Biochemist: The target is an HTH domain-containing protein from Fulvivirga, or possibly one domain of it: MTNDEKRNLYLRLDRMIRMKYKGGASALANRLGVSRSTFFRCIEEMKSMGAPIYYNELSQRYCYEEEGSFAFGFIRDITLERRD

The starting binder is a nanobody, numbered sequentially along its chain: QVQLVESGGGLVQAGGSLRLSCAASGITLSDYNVGWYRQAPGKERELVAGINSKVPLTYYADSVKGRFTISRDNAKNTVYLQMNSLKPEDTAVYYCAAISTGPYYEDYWGQGTQVTVSS

Where does it sit?

Structural biologist: On a site combining helical residues such as R7, Y10, L11, M49 and I78 to L80 with the target's strand-and-loop stretch from F70 to R76. All structures and outcomes here are computed predictions, plausible but untested by experiment.

Biochemist: The starting design is our first template. Its L57, in CDR2, rests against target R7, Y10, M49, F70 and F72. Is L57S likely to harm binding?

Structural biologist: Yes, it is predicted to be very harmful, leaving no reliable bound pose. Leucine fills a largely hydrophobic patch, which a small, polar serine probably cannot cover.

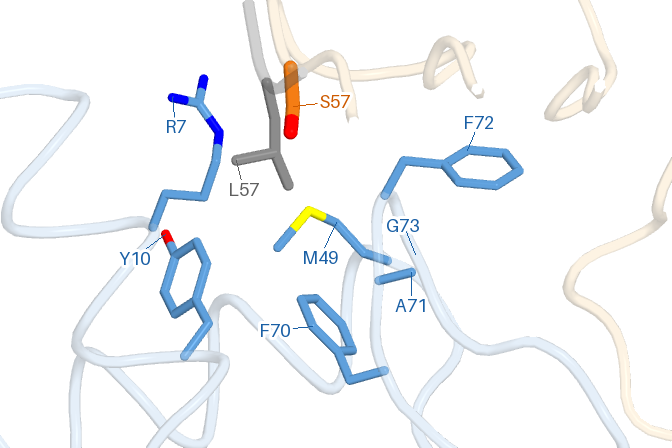
L57S near target R7, Y10, M49, F70 and F72, with the old side chain gray, the new one orange and target residues blue. The close-ups each come from a single predicted structure, whose polar contacts are dashed; the text follows the consensus of the predictions, so the two can differ.

Biochemist: Y59, also in CDR2, lies against target L11, A71 and F72. What does Y59N do to target engagement?

Structural biologist: It probably strengthens it, and this variant becomes the template. N59 gives up L11 and F72 but touches R7 and A71, and hydrogen-bonds to the A71 backbone. A short amide seems to suit that loop's backbone better than a bulky ring does.

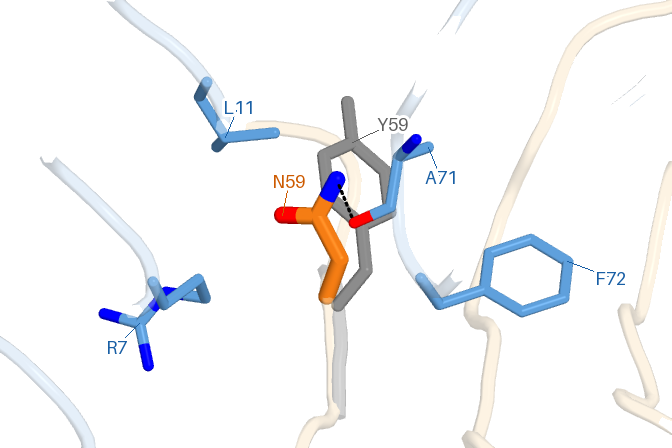
Y59N with target R7, L11, A71 and F72.

Biochemist: N52 in CDR2 touches target M49 and hydrogen-bonds to the backbone of F72. Is the N52D variant a stronger binder than the template?

Structural biologist: No, it is predicted to be much weaker, with no convincing complex. Aspartate has nearly the same shape but lacks the amide's hydrogen-bond donor. It may forfeit the backbone bond while putting a charge beside hydrophobic residues.

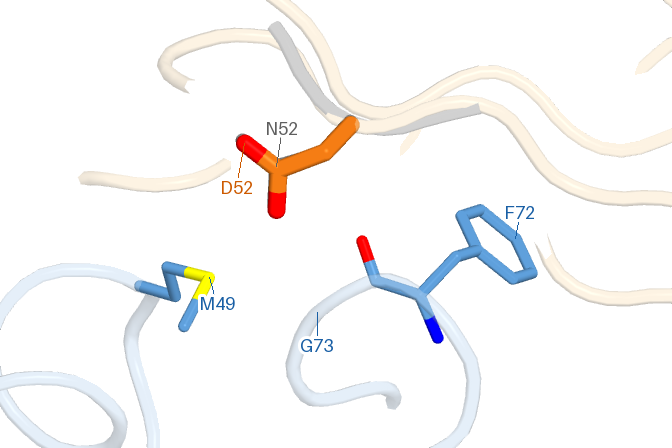
N52D laid onto the earlier design's pose, with target M49, F72 and G73.

Biochemist: Next is V55F/T101I/D107G. V55 in CDR2 grazes target M49, and T101 in CDR3 grazes target G50. D107, also in CDR3, forms a salt bridge with R76 and both touches and hydrogen-bonds to T79. Is the combination neutral for binding?

Structural biologist: No, it is predicted to be severely detrimental, and the binder finds no dependable placement. Glycine removes the side chain that held R76 and T79 and may loosen the loop, but this step cannot separate the mutations.

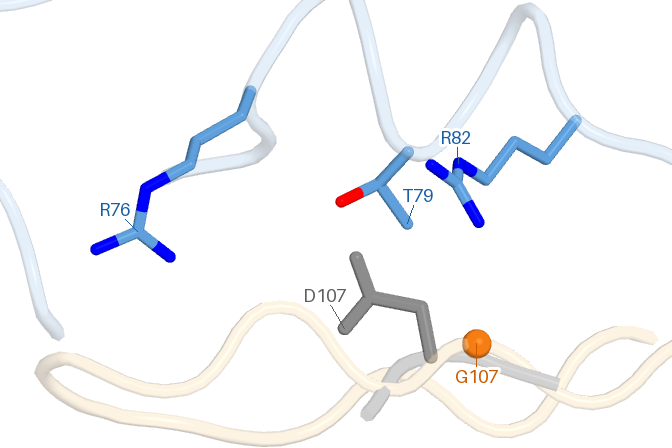
D107G with target R76, T79 and R82.

Biochemist: I51M/S100L/D107N replaces that aspartate too. I51 in CDR2 only brushes target F72, and S100 in CDR3 has no consistent target contact. Does this make a weaker binder?

Structural biologist: Yes, weaker in the prediction. M51 and L100 engage no more than their predecessors, while N107 still touches T79 but loses the hydrogen bond and salt bridge. Binder N52 also loses contact with target M49, and binder I99 with F72. Any of these losses could contribute.

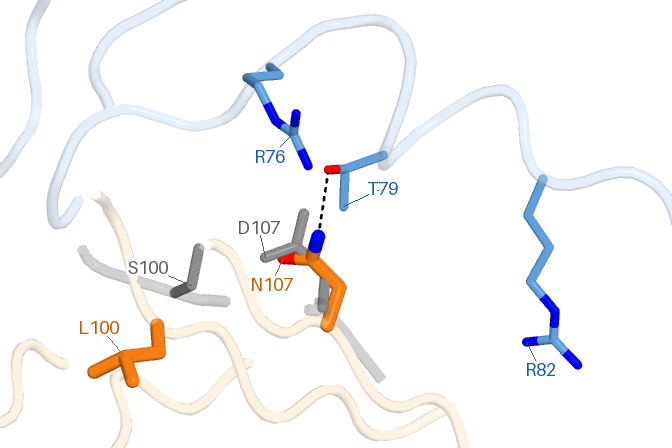
D107N and S100L, with target R76, T79 and R82.

Biochemist: In G35P/I51A/T101A, G35 of CDR1 and I51 both skim target F72, and T101 skims target G50. Is that likely to hurt binding?

Structural biologist: Yes, the predicted harm is large, and no trustworthy pose emerges. Such faint contacts explain little. Proline could distort the binder's backbone and alanine at 51 could weaken its internal packing, but neither is tested alone.

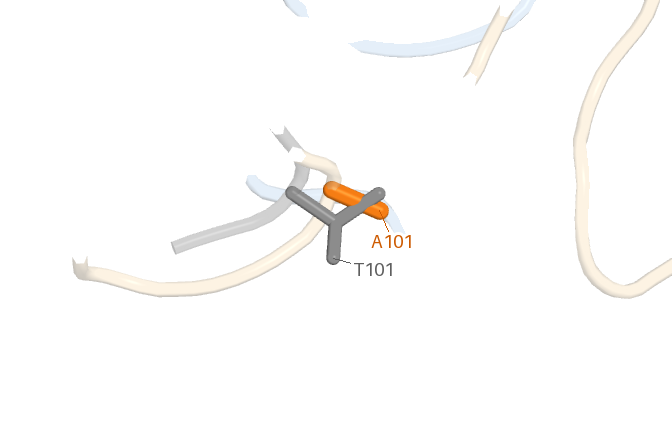
T101A, with no target residue close enough to be drawn.

Biochemist: Take G35D alone, at that glycine bordering target F72. What consequence do you predict for engagement?

Structural biologist: Probably far weaker engagement, without a credible bound arrangement. Glycine may matter for the room it leaves. Aspartate would add both bulk and charge beside the target's aromatic ring.

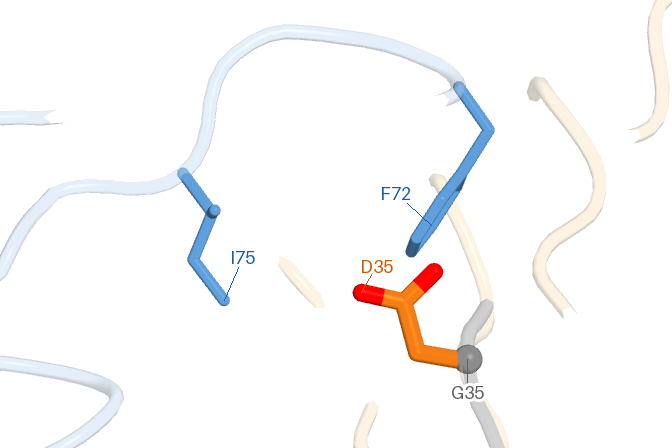
G35D laid onto the earlier design's pose, with target F72 and I75.

Biochemist: The binder's own G50, in CDR2, also makes glancing contact with target F72. Does G50D bind more strongly than the template?

Structural biologist: No, it is expected to bind far more weakly, and no pose is well supported. A carboxylate here would probably crowd F72 and shed water without gaining a charged partner.

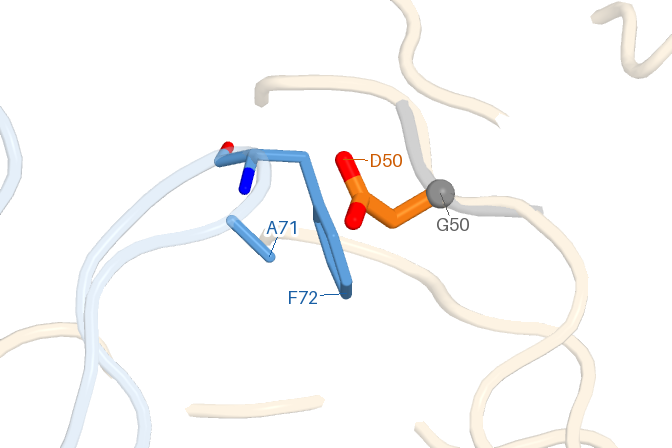
G50D laid onto the earlier design's pose, with target A71 and F72.

Biochemist: Now K54V/N59L/D107V. K54 in CDR2 just reaches target S48, N59 touches R7 and bonds to the A71 backbone, and D107 holds R76 and T79. Is this a neutral change?

Structural biologist: No, the predictions make it strongly detrimental, with no reliable complex. Leucine and valine side chains cannot make the polar bonds of N59 and D107. That is a plausible cause, though each mutation's share is unknown.

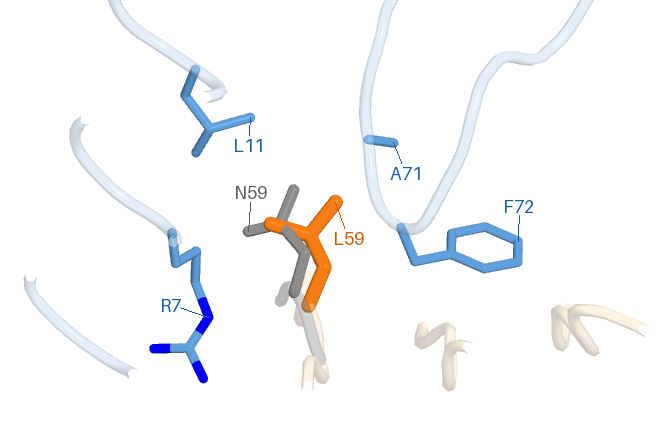
N59L with target R7, L11, A71 and F72.

Biochemist: I99 in CDR3 nestles against target F72 and I75. I wonder whether I99Y weakens the binder.

Structural biologist: Yes, greatly, according to the prediction, which yields no convincing pose. Isoleucine is compact and nonpolar, and tyrosine's long, rigid ring may not fit the same space.

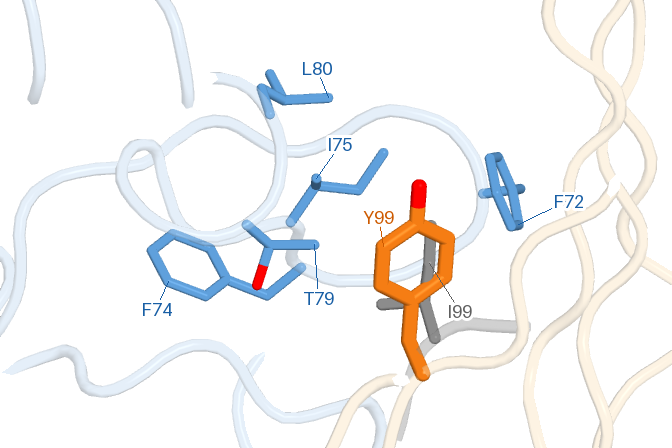
I99Y with target F72, F74, I75, T79 and L80.

Biochemist: Consider V55F/T101A/D107Y. V55 and T101 have only their light contacts with target M49 and G50, while D107 has its bonds to R76 and T79. Is this likely to be harmful?

Structural biologist: No, it is likely beneficial, and it becomes the template. F55 now packs against M49, A101 has no lasting target contact, and Y107 lies on I78 and T79. Binder I99 gains contact with T79, and binder Y105 gains hydrogen bonds to T79 and the R76 backbone.

The salt bridge is therefore dispensable in this setting. Aromatic packing may more than repay its loss, which the glycine, asparagine and valine tried at 107 perhaps could not. Still, no single mutation can take the credit. V55F and T101A each appeared in an earlier losing combination, so a group's result says little about each member.

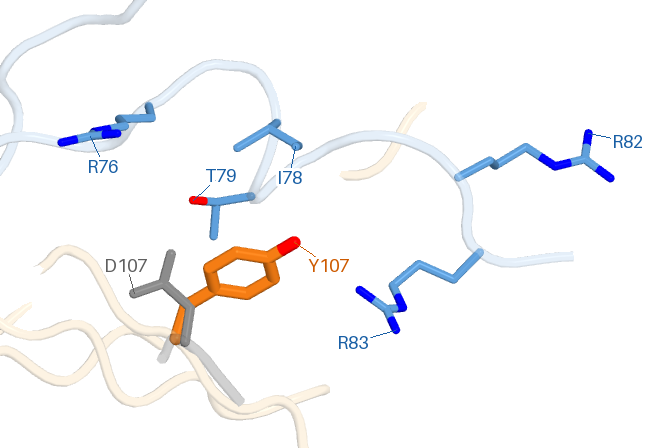
D107Y with target R76, I78, T79, R82 and R83.

Biochemist: Y105 in CDR3 now leans on target R76 and hydrogen-bonds to its backbone and to T79. What do you predict for engagement with Y105Q?

Structural biologist: Probably much weaker engagement. Yet Q105 keeps those contacts and adds a hydrogen bond to the F74 backbone, while binder W109 loses its packing against T79. The contacts hardly explain so large a drop. Perhaps the rigid ring supports CDR3 in a way that flexible glutamine cannot.

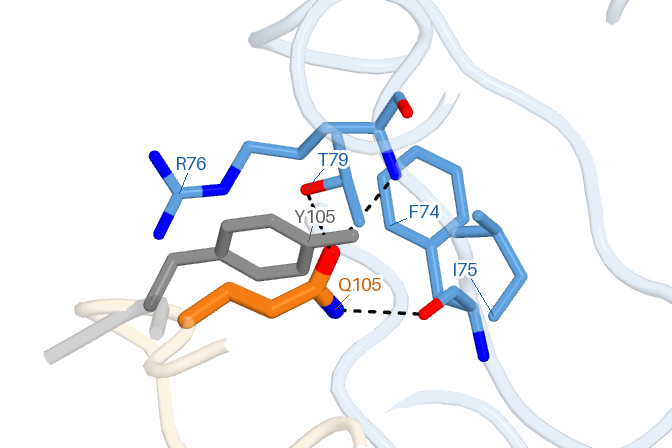
Y105Q with target F74, I75, R76 and T79.

Biochemist: Back to L57, in its patch of target R7, Y10, M49, F70 and F72. Is the L57T variant stronger than the template?

Structural biologist: No, its predicted binding is far weaker, with no dependable pose. Threonine offers a methyl group that serine lacks, but it is still short and polar. Both results suggest that this patch needs leucine's reach and hydrophobicity.

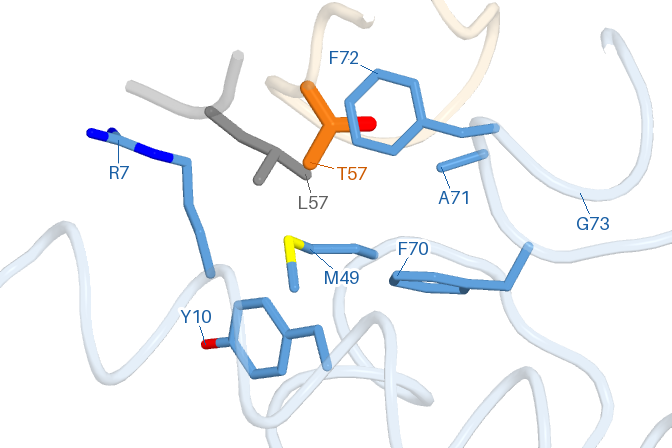
L57T with target R7, Y10, M49, F70 and F72.

Biochemist: In the current template, I99 contacts target I75 and T79. Is I99W neutral for binding?

Structural biologist: No, it is expected to be highly detrimental, and the binder cannot be placed with confidence. Together with the tyrosine result, this suggests a space too tight for large aromatic rings.

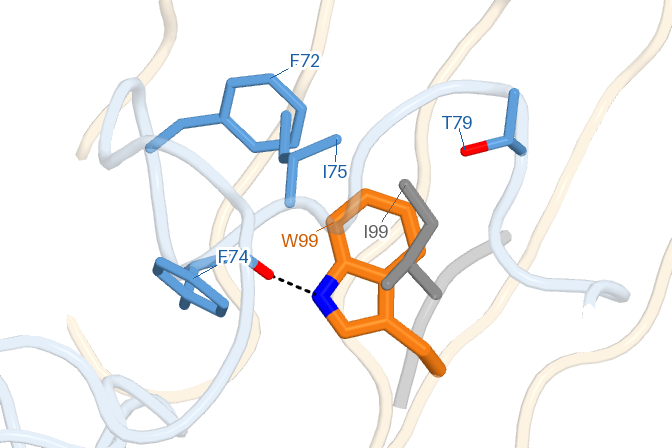
I99W with target F72, F74, I75 and T79.

Biochemist: G35L puts leucine at the CDR1 glycine that brushes target F72. Does that give a weaker binder?

Structural biologist: Yes, a much weaker one by prediction, lacking a credible pose. Uncharged leucine fares poorly just as aspartate does, so lack of room is the likelier common cause.

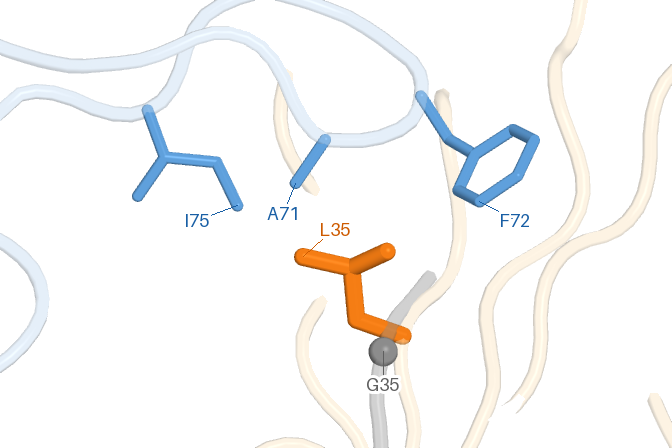
G35L with target A71, F72 and I75.

Biochemist: P56 in CDR2 sits against target N3. Is P56D likely to harm binding?

Structural biologist: Yes, it is likely harmful. D56 trades that packing for a hydrogen bond to N3. Such a bond may gain little in competition with water, and losing proline may loosen the loop just before binder L57.

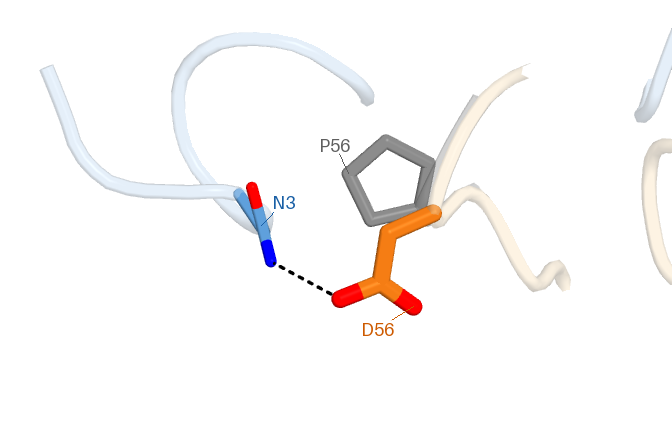
P56D with target N3.

Biochemist: Which design comes out best overall?

Structural biologist: The one carrying V55F/Y59N/T101A/D107Y. It is predicted to bind far better than the starting design, and its modelled interface is confident. Its sequence is: QVQLVESGGGLVQAGGSLRLSCAASGITLSDYNVGWYRQAPGKERELVAGINSKFPLTNYADSVKGRFTISRDNAKNTVYLQMNSLKPEDTAVYYCAAISAGPYYEYYWGQGTQVTVSS

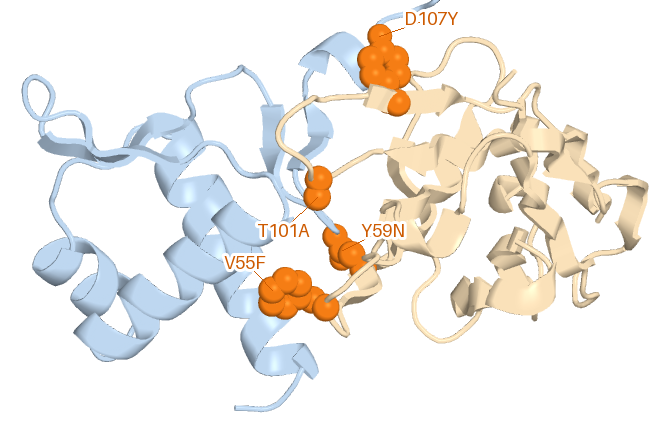
The whole final complex, with the target pale blue, the binder pale orange and the side chains that differ from the start as orange spheres.

Biochemist: So what does this target want from a binder?

Structural biologist: The predictions favor a close fit around target F72, which binder N33, Y37, L47 and L57 all contact. In CDR2 they favor leucine at 57 for the hydrophobic patch, asparagines at 52 and 59 to bond with the backbone of target F72 and A71, and proline at 56.

Along target I75 to L80, they favor a compact isoleucine at binder position 99 and tyrosine at 105, with framework W109 lying on T79 and L80. Binder F55 against target M49 and Y107 against I78 and T79 belong to the best design, though they are supported only as a group with A101.

They disfavor small polar residues at binder position 57, large rings at 99, glutamine at 105, added bulk at G35, and aspartate at 50, 52 or 56. An extra hydrogen bond does not guarantee better predicted binding, and a glycine that scarcely meets the target may be leaving it the room it needs.